# Minibinder substitutions at the surface of endoribonuclease YbeY

Target, endoribonuclease YbeY from the Parcubacteria group: MVVRSLDRRLARYEKPLRRTAEGFFKFHHMSKEIEIYLVNSSQMRRLNFKYRGVDKPTDVLAVESLKFPGEEDFLGEVYLNPSFLKSKPYDIHYILVHGLLHLLGFTHQKKGDNMKMEKREKEVLKWLEHRY

Starting design, a 90-residue minibinder: VEKTRAEAEAEARRLMADLLRELGVDADPDEAVRIIVGGVEGILTSEEPKERKLSRFGELDPKALFKTKREAKSLLKTAIFQEEAEAARR

Modelled complex:
Amino acid sequence: MVVRSLDRRLARYEKPLRRTAEGFFKFHHMSKEIEIYLVNSSQMRRLNFKYRGVDKPTDVLAVESLKFPGEEDFLGEVYLNPSFLKSKPYDIHYILVHGLLHLLGFTHQKKGDNMKMEKREKEVLKWLEHRY
Amino acid sequence: VEKTRAEAEAEARRLMADLLRELGVDADPDEAVRIIVGGVEGILTSEEPKERKLSRFGELDPKALFKTKREAKSLLKTAIFQEEAEAARR
């Protein structure tokens, strides 16, 4: 599991977010490889344009990776922008869980998936609440 | 199989050029290597032991080689973005 800050001023988030991601996979009884990056808004804007064609910052960007031979365990990349959350009713841990659920393919169900995803997000976060 | 220093450096330059192109960074591969060496020192002081970091780059197993390439890509991405963020604040 990789948790890195693409702006050194965001390094304080690495340890708490690593614990949340580890708890997420423990909650789901999974062993997956993942890369989690903390970014500033300028960096997020460029990444969002590169992957989604949207020239604006956002809170989270989840990127599914192309399969390499022998890399069946690699789930993908999640980019998190803490500064975007200052005006939001949710924190960075919620958005991390959201991005991880997206990579697990919860949004690939044909209908009703948004409600299922929000319920799972709350369950994971409630479970983690007593661990940390 | 033994590689000369020149062959190893040429492979590193090719890997760097490929990573820079994938990341969308328009930079001279040789200059990028010098910048990343300075930035990688900061990354290598992360929570992982030094021996584990070095062994990841030296493994010859095909599956371990792909993991080593992904780790190198992650380190390169981190160093480039961190340097750009520092430069923007200067």

The site spans a patch of the target's strands, including Arg4, Glu35, Tyr37, Glu77 and Tyr79. Beside them, target Leu6, Gln43 and Leu47 offer a partly nonpolar surface, bordered by the basic Arg8, Arg46 and Lys50. A target loop carrying Glu71 and Phe74 completes the site. The starting binder lays its third helix across this surface and makes nearly all its contacts from there.

All structures and effects on binding described here are computed predictions, not measurements.

## Glu86Asp

Binder Glu86, late in the third helix, forms a salt bridge with target Arg8. Per the model, Glu86Asp probably leaves recognition of the target intact. The shorter acid still reaches the arginine, which suggests some latitude in length, although binder Phe81 loses contact with target Leu47. The substitution is not kept.

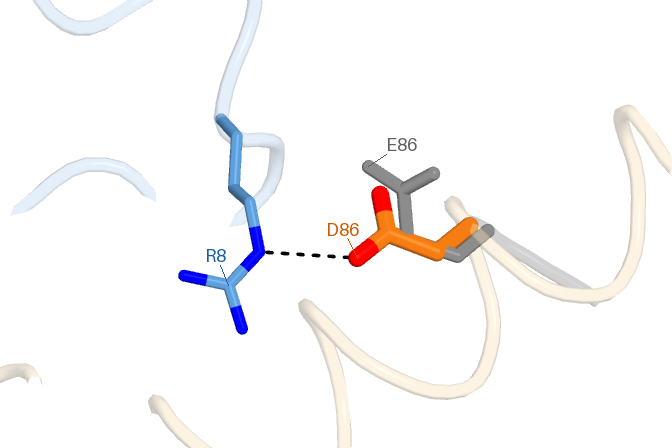
Glu86Asp beside target Arg8, with the old side chain in gray, the new one in orange and the target in blue. Here and below, any dashes link polar atoms that lie close in one sampled model; the description keeps to bonds found in a majority of the models.

## Leu75Ala + Lys77Leu

Binder Leu75 rests against target Arg4, while binder Lys77 lies on target Tyr37, pairs with target Glu77 and hydrogen-bonds to target Tyr79. Judged against the best design so far, this variant's predicted hold is far looser. No reliable bound arrangement emerges. Leucine cannot make lysine's polar bonds and alanine offers less packing surface, so either substitution could be responsible.

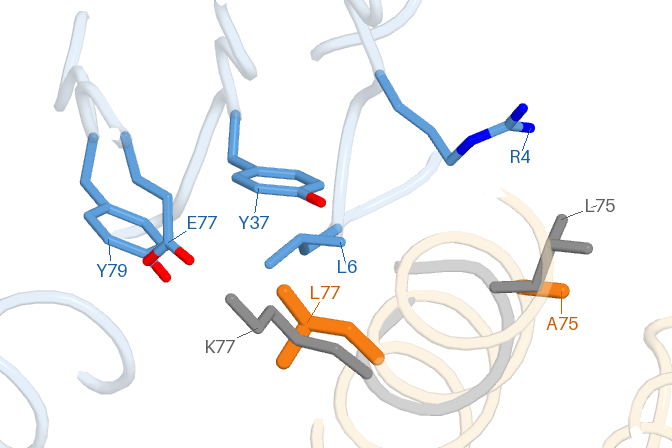
Leu75Ala + Lys77Leu with target Arg4, Tyr37, Glu77 and Tyr79.

## Leu23Glu

Leu23, in the binder's first helix, only grazes target Lys50. On this prediction, Leu23Glu would make binding essentially no different. The glutamate forms a salt bridge with that lysine, and binder Ala85 meets target Asp7. An ion pair at the rim may gain little over contact with water. The starting design stays in place.

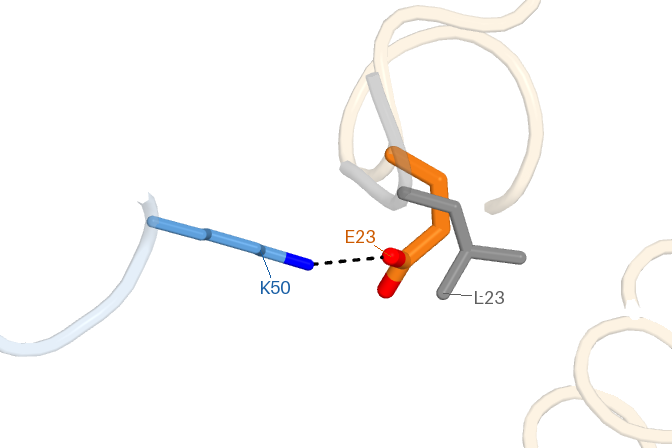
Leu23Glu next to target Lys50.

## Lys77Phe + Phe81Tyr

Binder Lys77 engages target Tyr37, Glu77 and Tyr79. One turn along, binder Phe81 nestles against target Leu6, Gln43 and Leu47. When you put Lys77Phe + Phe81Tyr into the binder, expected affinity falls steeply. The model cannot place the binder with confidence. Added bulk may crowd the middle of the interface, but the two effects cannot be separated.

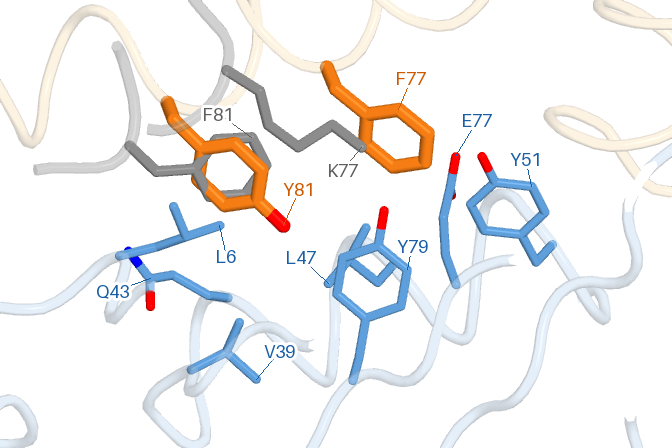
Lys77Phe + Phe81Tyr among target Leu6, Gln43, Leu47, Glu77 and Tyr79.

## Lys67Leu + Leu75Glu

In the binder's third helix, Lys67 has no consistent partner and Leu75 leans on target Arg4. In the Lys67Leu + Leu75Glu variant, the modelled interaction is greatly weakened. An acid near an arginine might look attractive, but there is no dependable complex in which to look for a salt bridge, and the cause of the loss remains open.

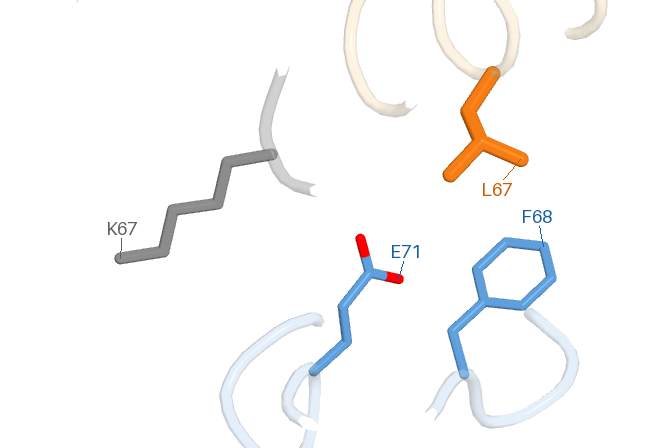
Lys67Leu near target Phe68 and Glu71, with the variant laid onto the earlier design's pose.

## Phe81Ser

This design changes only binder Phe81, whose ring sits against target Leu6, Gln43 and Leu47. Per the model, Phe81Ser probably impairs recognition. Of those partners, serine keeps only Leu6, while binder Ala85 picks up target Asp7. A small polar group likely leaves bare much of the surface that the ring covers.

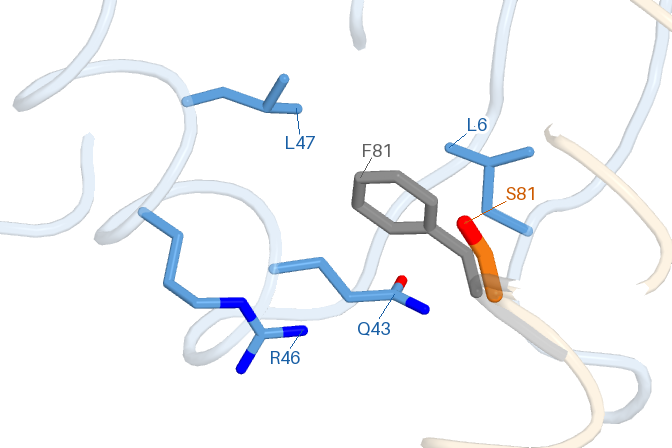
Phe81Ser facing target Leu6, Gln43, Arg46 and Leu47.

## Thr78His + Phe81Ile

Binder Thr78 touches target Arg4 and Leu6, next to the patch covered by binder Phe81. Compared with the best design so far, Thr78His + Phe81Ile has a much looser computed grip. Its position on the target is uncertain. Histidine may be too large for threonine's place, or isoleucine may be a poor stand-in for the ring.

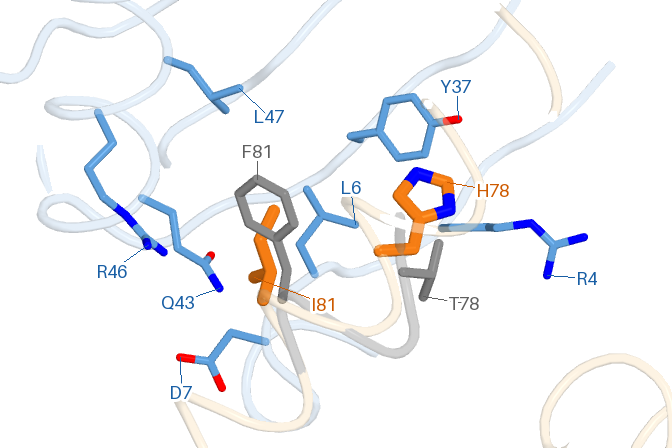
Thr78His + Phe81Ile overlaid on the earlier design's pose, with target Arg4, Leu6, Gln43 and Leu47.

## Arg70Lys

Binder Arg70, in the third helix, lies against target Glu35 and Phe74 and forms a salt bridge with target Glu71. On this prediction, Arg70Lys would make binding far weaker. No convincing complex remains, even though the charge is conserved. The position probably depends on arginine's flat guanidinium group, which can rest on an aromatic ring while donating hydrogen bonds in several directions.

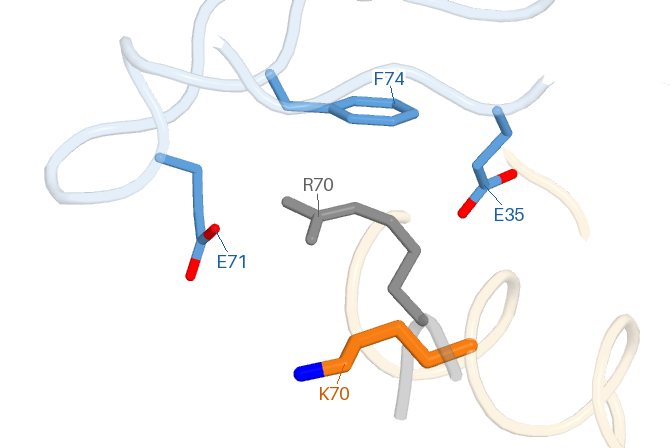
Arg70Lys with target Glu35, Glu71 and Phe74.

## Lys77Ile + Phe81Asp

Binder Lys77 bonds to target Glu77 and Tyr79, and binder Phe81 covers target Leu6 and Leu47. When you introduce Lys77Ile + Phe81Asp, predicted affinity drops sharply. The binder finds no well-defined placement. Burying a carboxylate against leucines is generally costly, and isoleucine gives up lysine's polar bonds, so both may contribute.

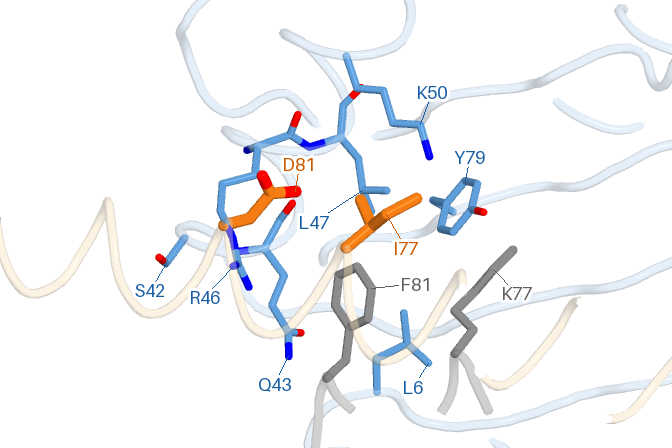
Lys77Ile + Phe81Asp superimposed on the earlier design's pose, near target Leu6, Gln43, Leu47 and Tyr79.

## Phe81Ile

Here isoleucine replaces binder Phe81, the partner of target Leu6, Gln43 and Leu47, with no accompanying substitution. In this variant, the computed interaction is severely weakened. The resulting contacts are too uncertain to read, but being hydrophobic is evidently not enough. Since serine costs less, isoleucine's branching near the backbone may add a poor fit to the loss of the ring.

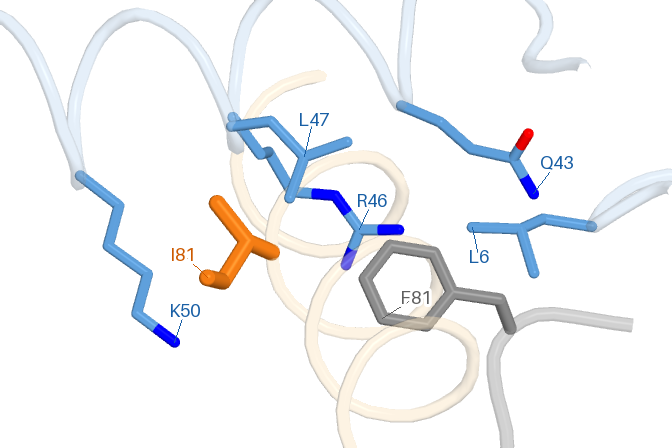
Phe81Ile laid onto the earlier design's pose, with target Leu6, Gln43, Arg46 and Leu47.

## Glu2Asp + Lys77Met

Glu2, in the binder's N-terminal loop, has no lasting target contact, while binder Lys77 meets target Tyr37, Glu77 and Tyr79. Per the model, Glu2Asp + Lys77Met probably enhances recognition, and this becomes the best design so far.

Binder Asp2 lies against target Arg8 in a salt bridge, and binder Met77 fits against target Leu6, Tyr37 and Tyr79. The binder's second helix also joins in, with Ile43 touching target Leu47 and Lys50 and Leu44 making a backbone hydrogen bond to target Arg46. Binder Leu75 eases away from target Arg4.

Flexible, unbranched methionine may fit here in a way that leucine, isoleucine and phenylalanine cannot. Each of these comes with another substitution, however, and Asp2 may account for some or all of the gain. Both substitutions are carried forward.

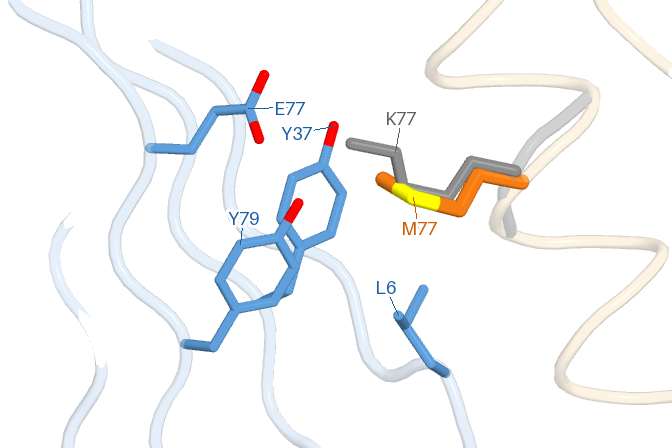
Lys77Met among target Leu6, Tyr37, Glu77 and Tyr79.

## Lys3Gln

Binder Lys3, next to the new aspartate, brushes target Arg8. Against the best design so far, the Lys3Gln variant's predicted hold is neither firmer nor looser. Glutamine makes equally faint contact, and binder Asp2 loses its packing against the arginine but keeps the salt bridge. The position seems too peripheral for its charge to matter much, and Lys3 stays.

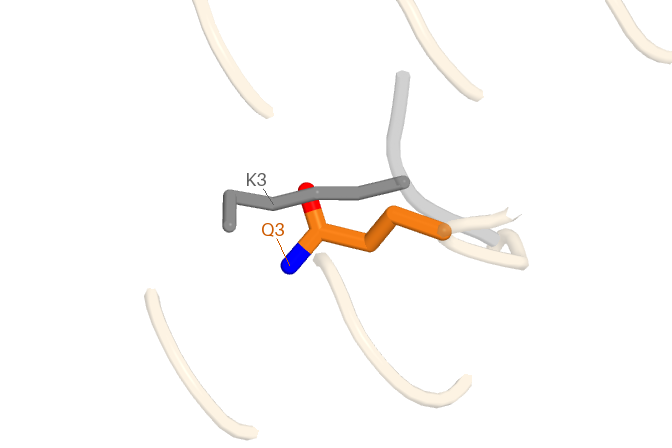
Lys3Gln, with no target residue near enough to be drawn.

## Lys67His + Leu75Tyr

Binder Lys67 and Leu75 now only skim target Glu71 and Arg4, respectively. On this prediction, Lys67His + Leu75Tyr would make binding much weaker. Neither new side chain gains a firm contact, and the binder shifts. Its Arg70 presses against target Glu71, but its Asp2 leaves target Arg8 and its Ile43 leaves target Leu47. The cost appears indirect and cannot be assigned to either substitution alone.

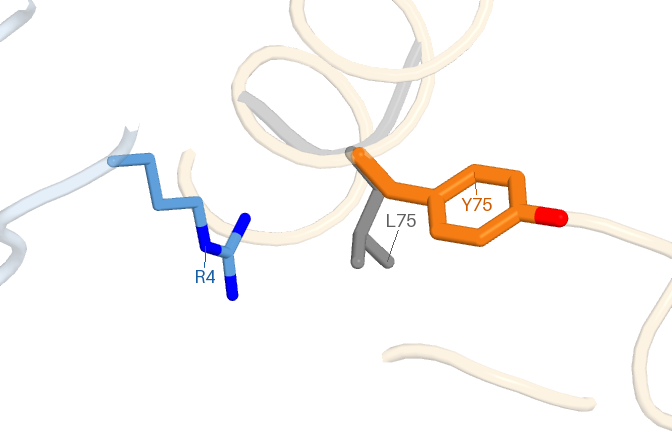
Leu75Tyr beside target Arg4.

## Ser74Thr + Gln82Ser

Binder Ser74 hydrogen-bonds to target Arg4 and Tyr37. Binder Gln82 bonds to the target backbone at Ser5 and Leu6 and to target Arg8. When you put in Ser74Thr + Gln82Ser, expected affinity falls a long way. No trustworthy arrangement is found. Serine is probably too short to reproduce glutamine's network, and threonine's extra methyl may crowd a close approach to the target's strands.

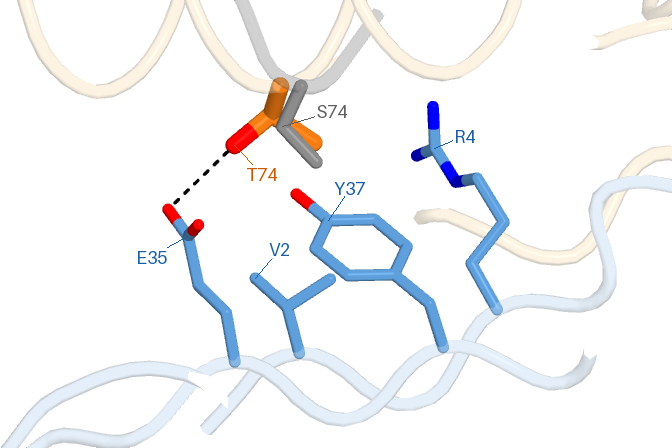
Ser74Thr with target Val2, Arg4, Glu35 and Tyr37.

## Asp61Phe

Asp61 sits in the loop before the binder's third helix and has no regular target partner. In the Asp61Phe variant, the modelled interaction is weakened. The ring finds no partner either, yet the binder moves. Its Lys69 and Arg70 reach target Phe68 and its Asp26 reaches target Lys50, while its Asp2 parts from target Arg8 and its Ile43 from target Leu47. Aspartate often stabilizes the start of a helix, so the effect may arise within the binder.

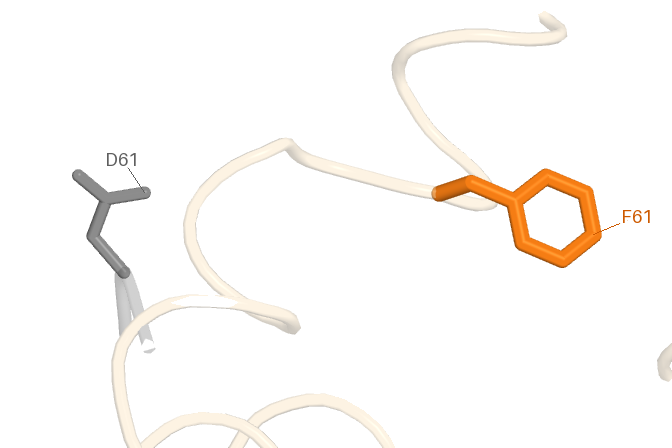
Asp61Phe, with the old binder laid onto the new pose and no target residue close enough to draw.

## Val1Pro

The binder's first residue, Val1, makes glancing contact with target Arg4. Per the model, Val1Pro probably improves recognition, and it joins the best design so far. Proline itself has no steady partner. Elsewhere, binder Pro62 meets target Pro69, and binder Arg70 gains a salt bridge to target Glu77 while losing its packing against target Glu35. Binder Ala85 leaves target Asp7. These scattered changes do not clearly explain the gain.

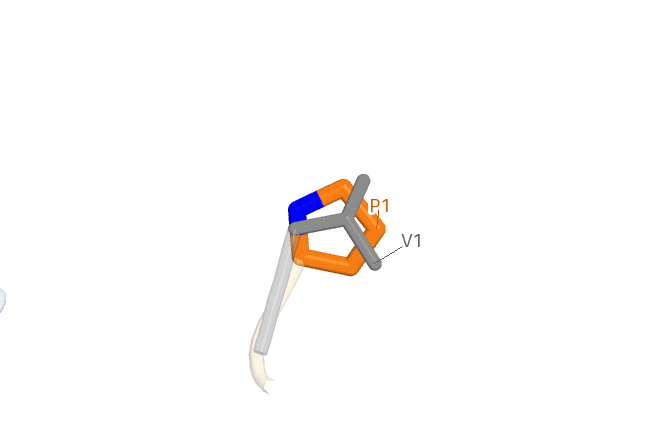
Val1Pro, with no target residue within drawing distance.

## Leu23Gln + Lys73Arg

Binder Leu23 now has no stable target contact, and Lys73, in the binder's third helix, pairs with target Glu77. Judged against the best design so far, Leu23Gln + Lys73Arg has a firmer predicted hold, and both are kept.

Binder Arg73 retains the salt bridge and adds a hydrogen bond to target Tyr51, whereas binder Gln23 stays unengaged. Binder Met77 settles toward target Tyr79 and away from target Tyr37, and binder Ala85 returns to target Asp7. Arginine's ability to bridge neighboring partners is the likelier explanation, though it is not tested alone.

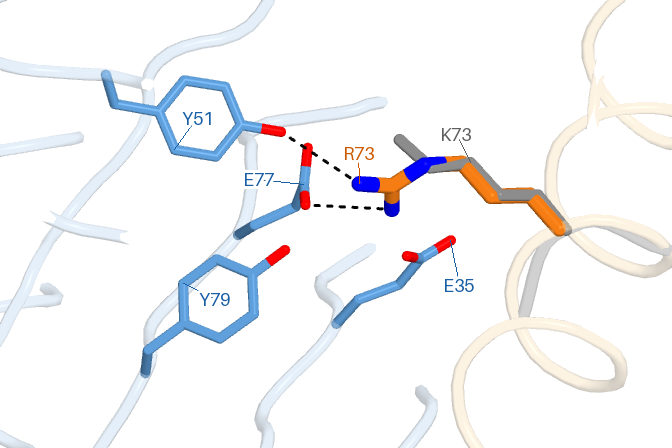
Lys73Arg with target Glu35, Tyr51, Glu77 and Tyr79.

## Lys63Ile + Phe66Ser

Early in the third helix, binder Lys63 forms a salt bridge with target Asp73, and binder Phe66 covers target Gly70, Glu71 and Phe74. On this prediction, Lys63Ile + Phe66Ser would leave binding about the same. The isoleucine touches target Gly70 and the serine hydrogen-bonds to target Glu71. Binder Arg70 trades its salt bridges with target Glu35 and Glu77 for pairing with Glu71 and packing against Glu35, and binder Met77 regains target Tyr37. The new contacts may offset the lost ones. Neither substitution is kept.

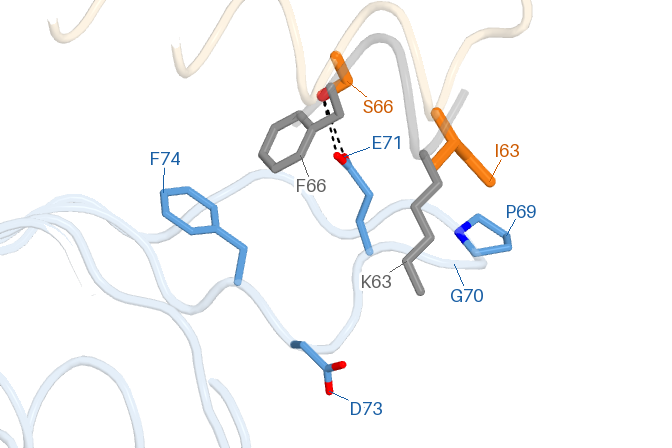
Lys63Ile + Phe66Ser along target Pro69, Gly70, Glu71, Asp73 and Phe74.

## Val1Pro + Glu2Asp + Leu23Gln + Lys73Arg + Lys77Met

The best design overall carries these substitutions. It is predicted to bind far better than the start, and its interface is modelled with confidence.

Final sequence: PDKTRAEAEAEARRLMADLLREQGVDADPDEAVRIIVGGVEGILTSEEPKERKLSRFGELDPKALFKTKREARSLLMTAIFQEEAEAARR

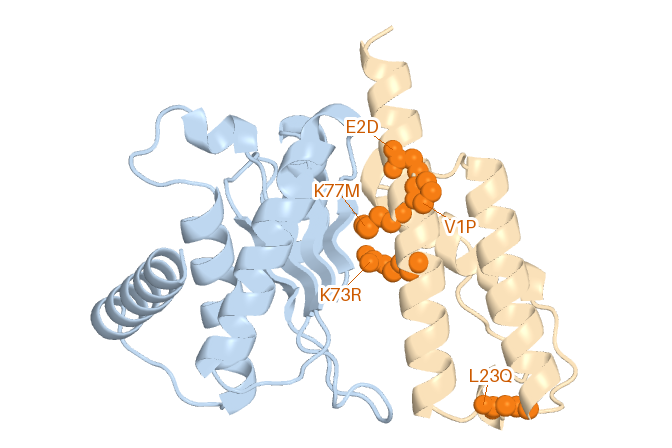
The final complex, with the target in pale blue, the binder in pale orange and the side chains that differ from the start as orange spheres.

## What this target wants from a binder

The predictions favor a helix that offers basic residues to the target's acidic patch, nonpolar residues in the middle and hydrogen bonds farther along. Single substitutions give the clearest evidence for binder Arg70, between target Glu35, Glu77 and Phe74, and for binder Phe81, against target Leu6, Gln43 and Leu47. Shape appears to matter at both, since matching only the charge or the hydrophobicity is very costly.

Paired substitutions give more tentative support to binder Arg73 near target Tyr51 and Glu77, binder Met77 against target Leu6 and Tyr79, and binder Asp2 at target Arg8. They also favor keeping the binder's compact Ser74 and Thr78 and its longer, hydrogen-bonding Gln82. Proline is preferred at binder position 1, for unclear reasons.

The edges are more forgiving. The substitutions tried at binder positions 3 and 86, at 63 and 66 together, and the extra salt bridge from position 23 barely alter predicted binding. Sparse contact does not guarantee freedom, however, as Asp61Phe and every pair that replaces binder Leu75 fare worse. Above all, the predictions argue against lysine at binder position 70 and against giving up phenylalanine at binder position 81.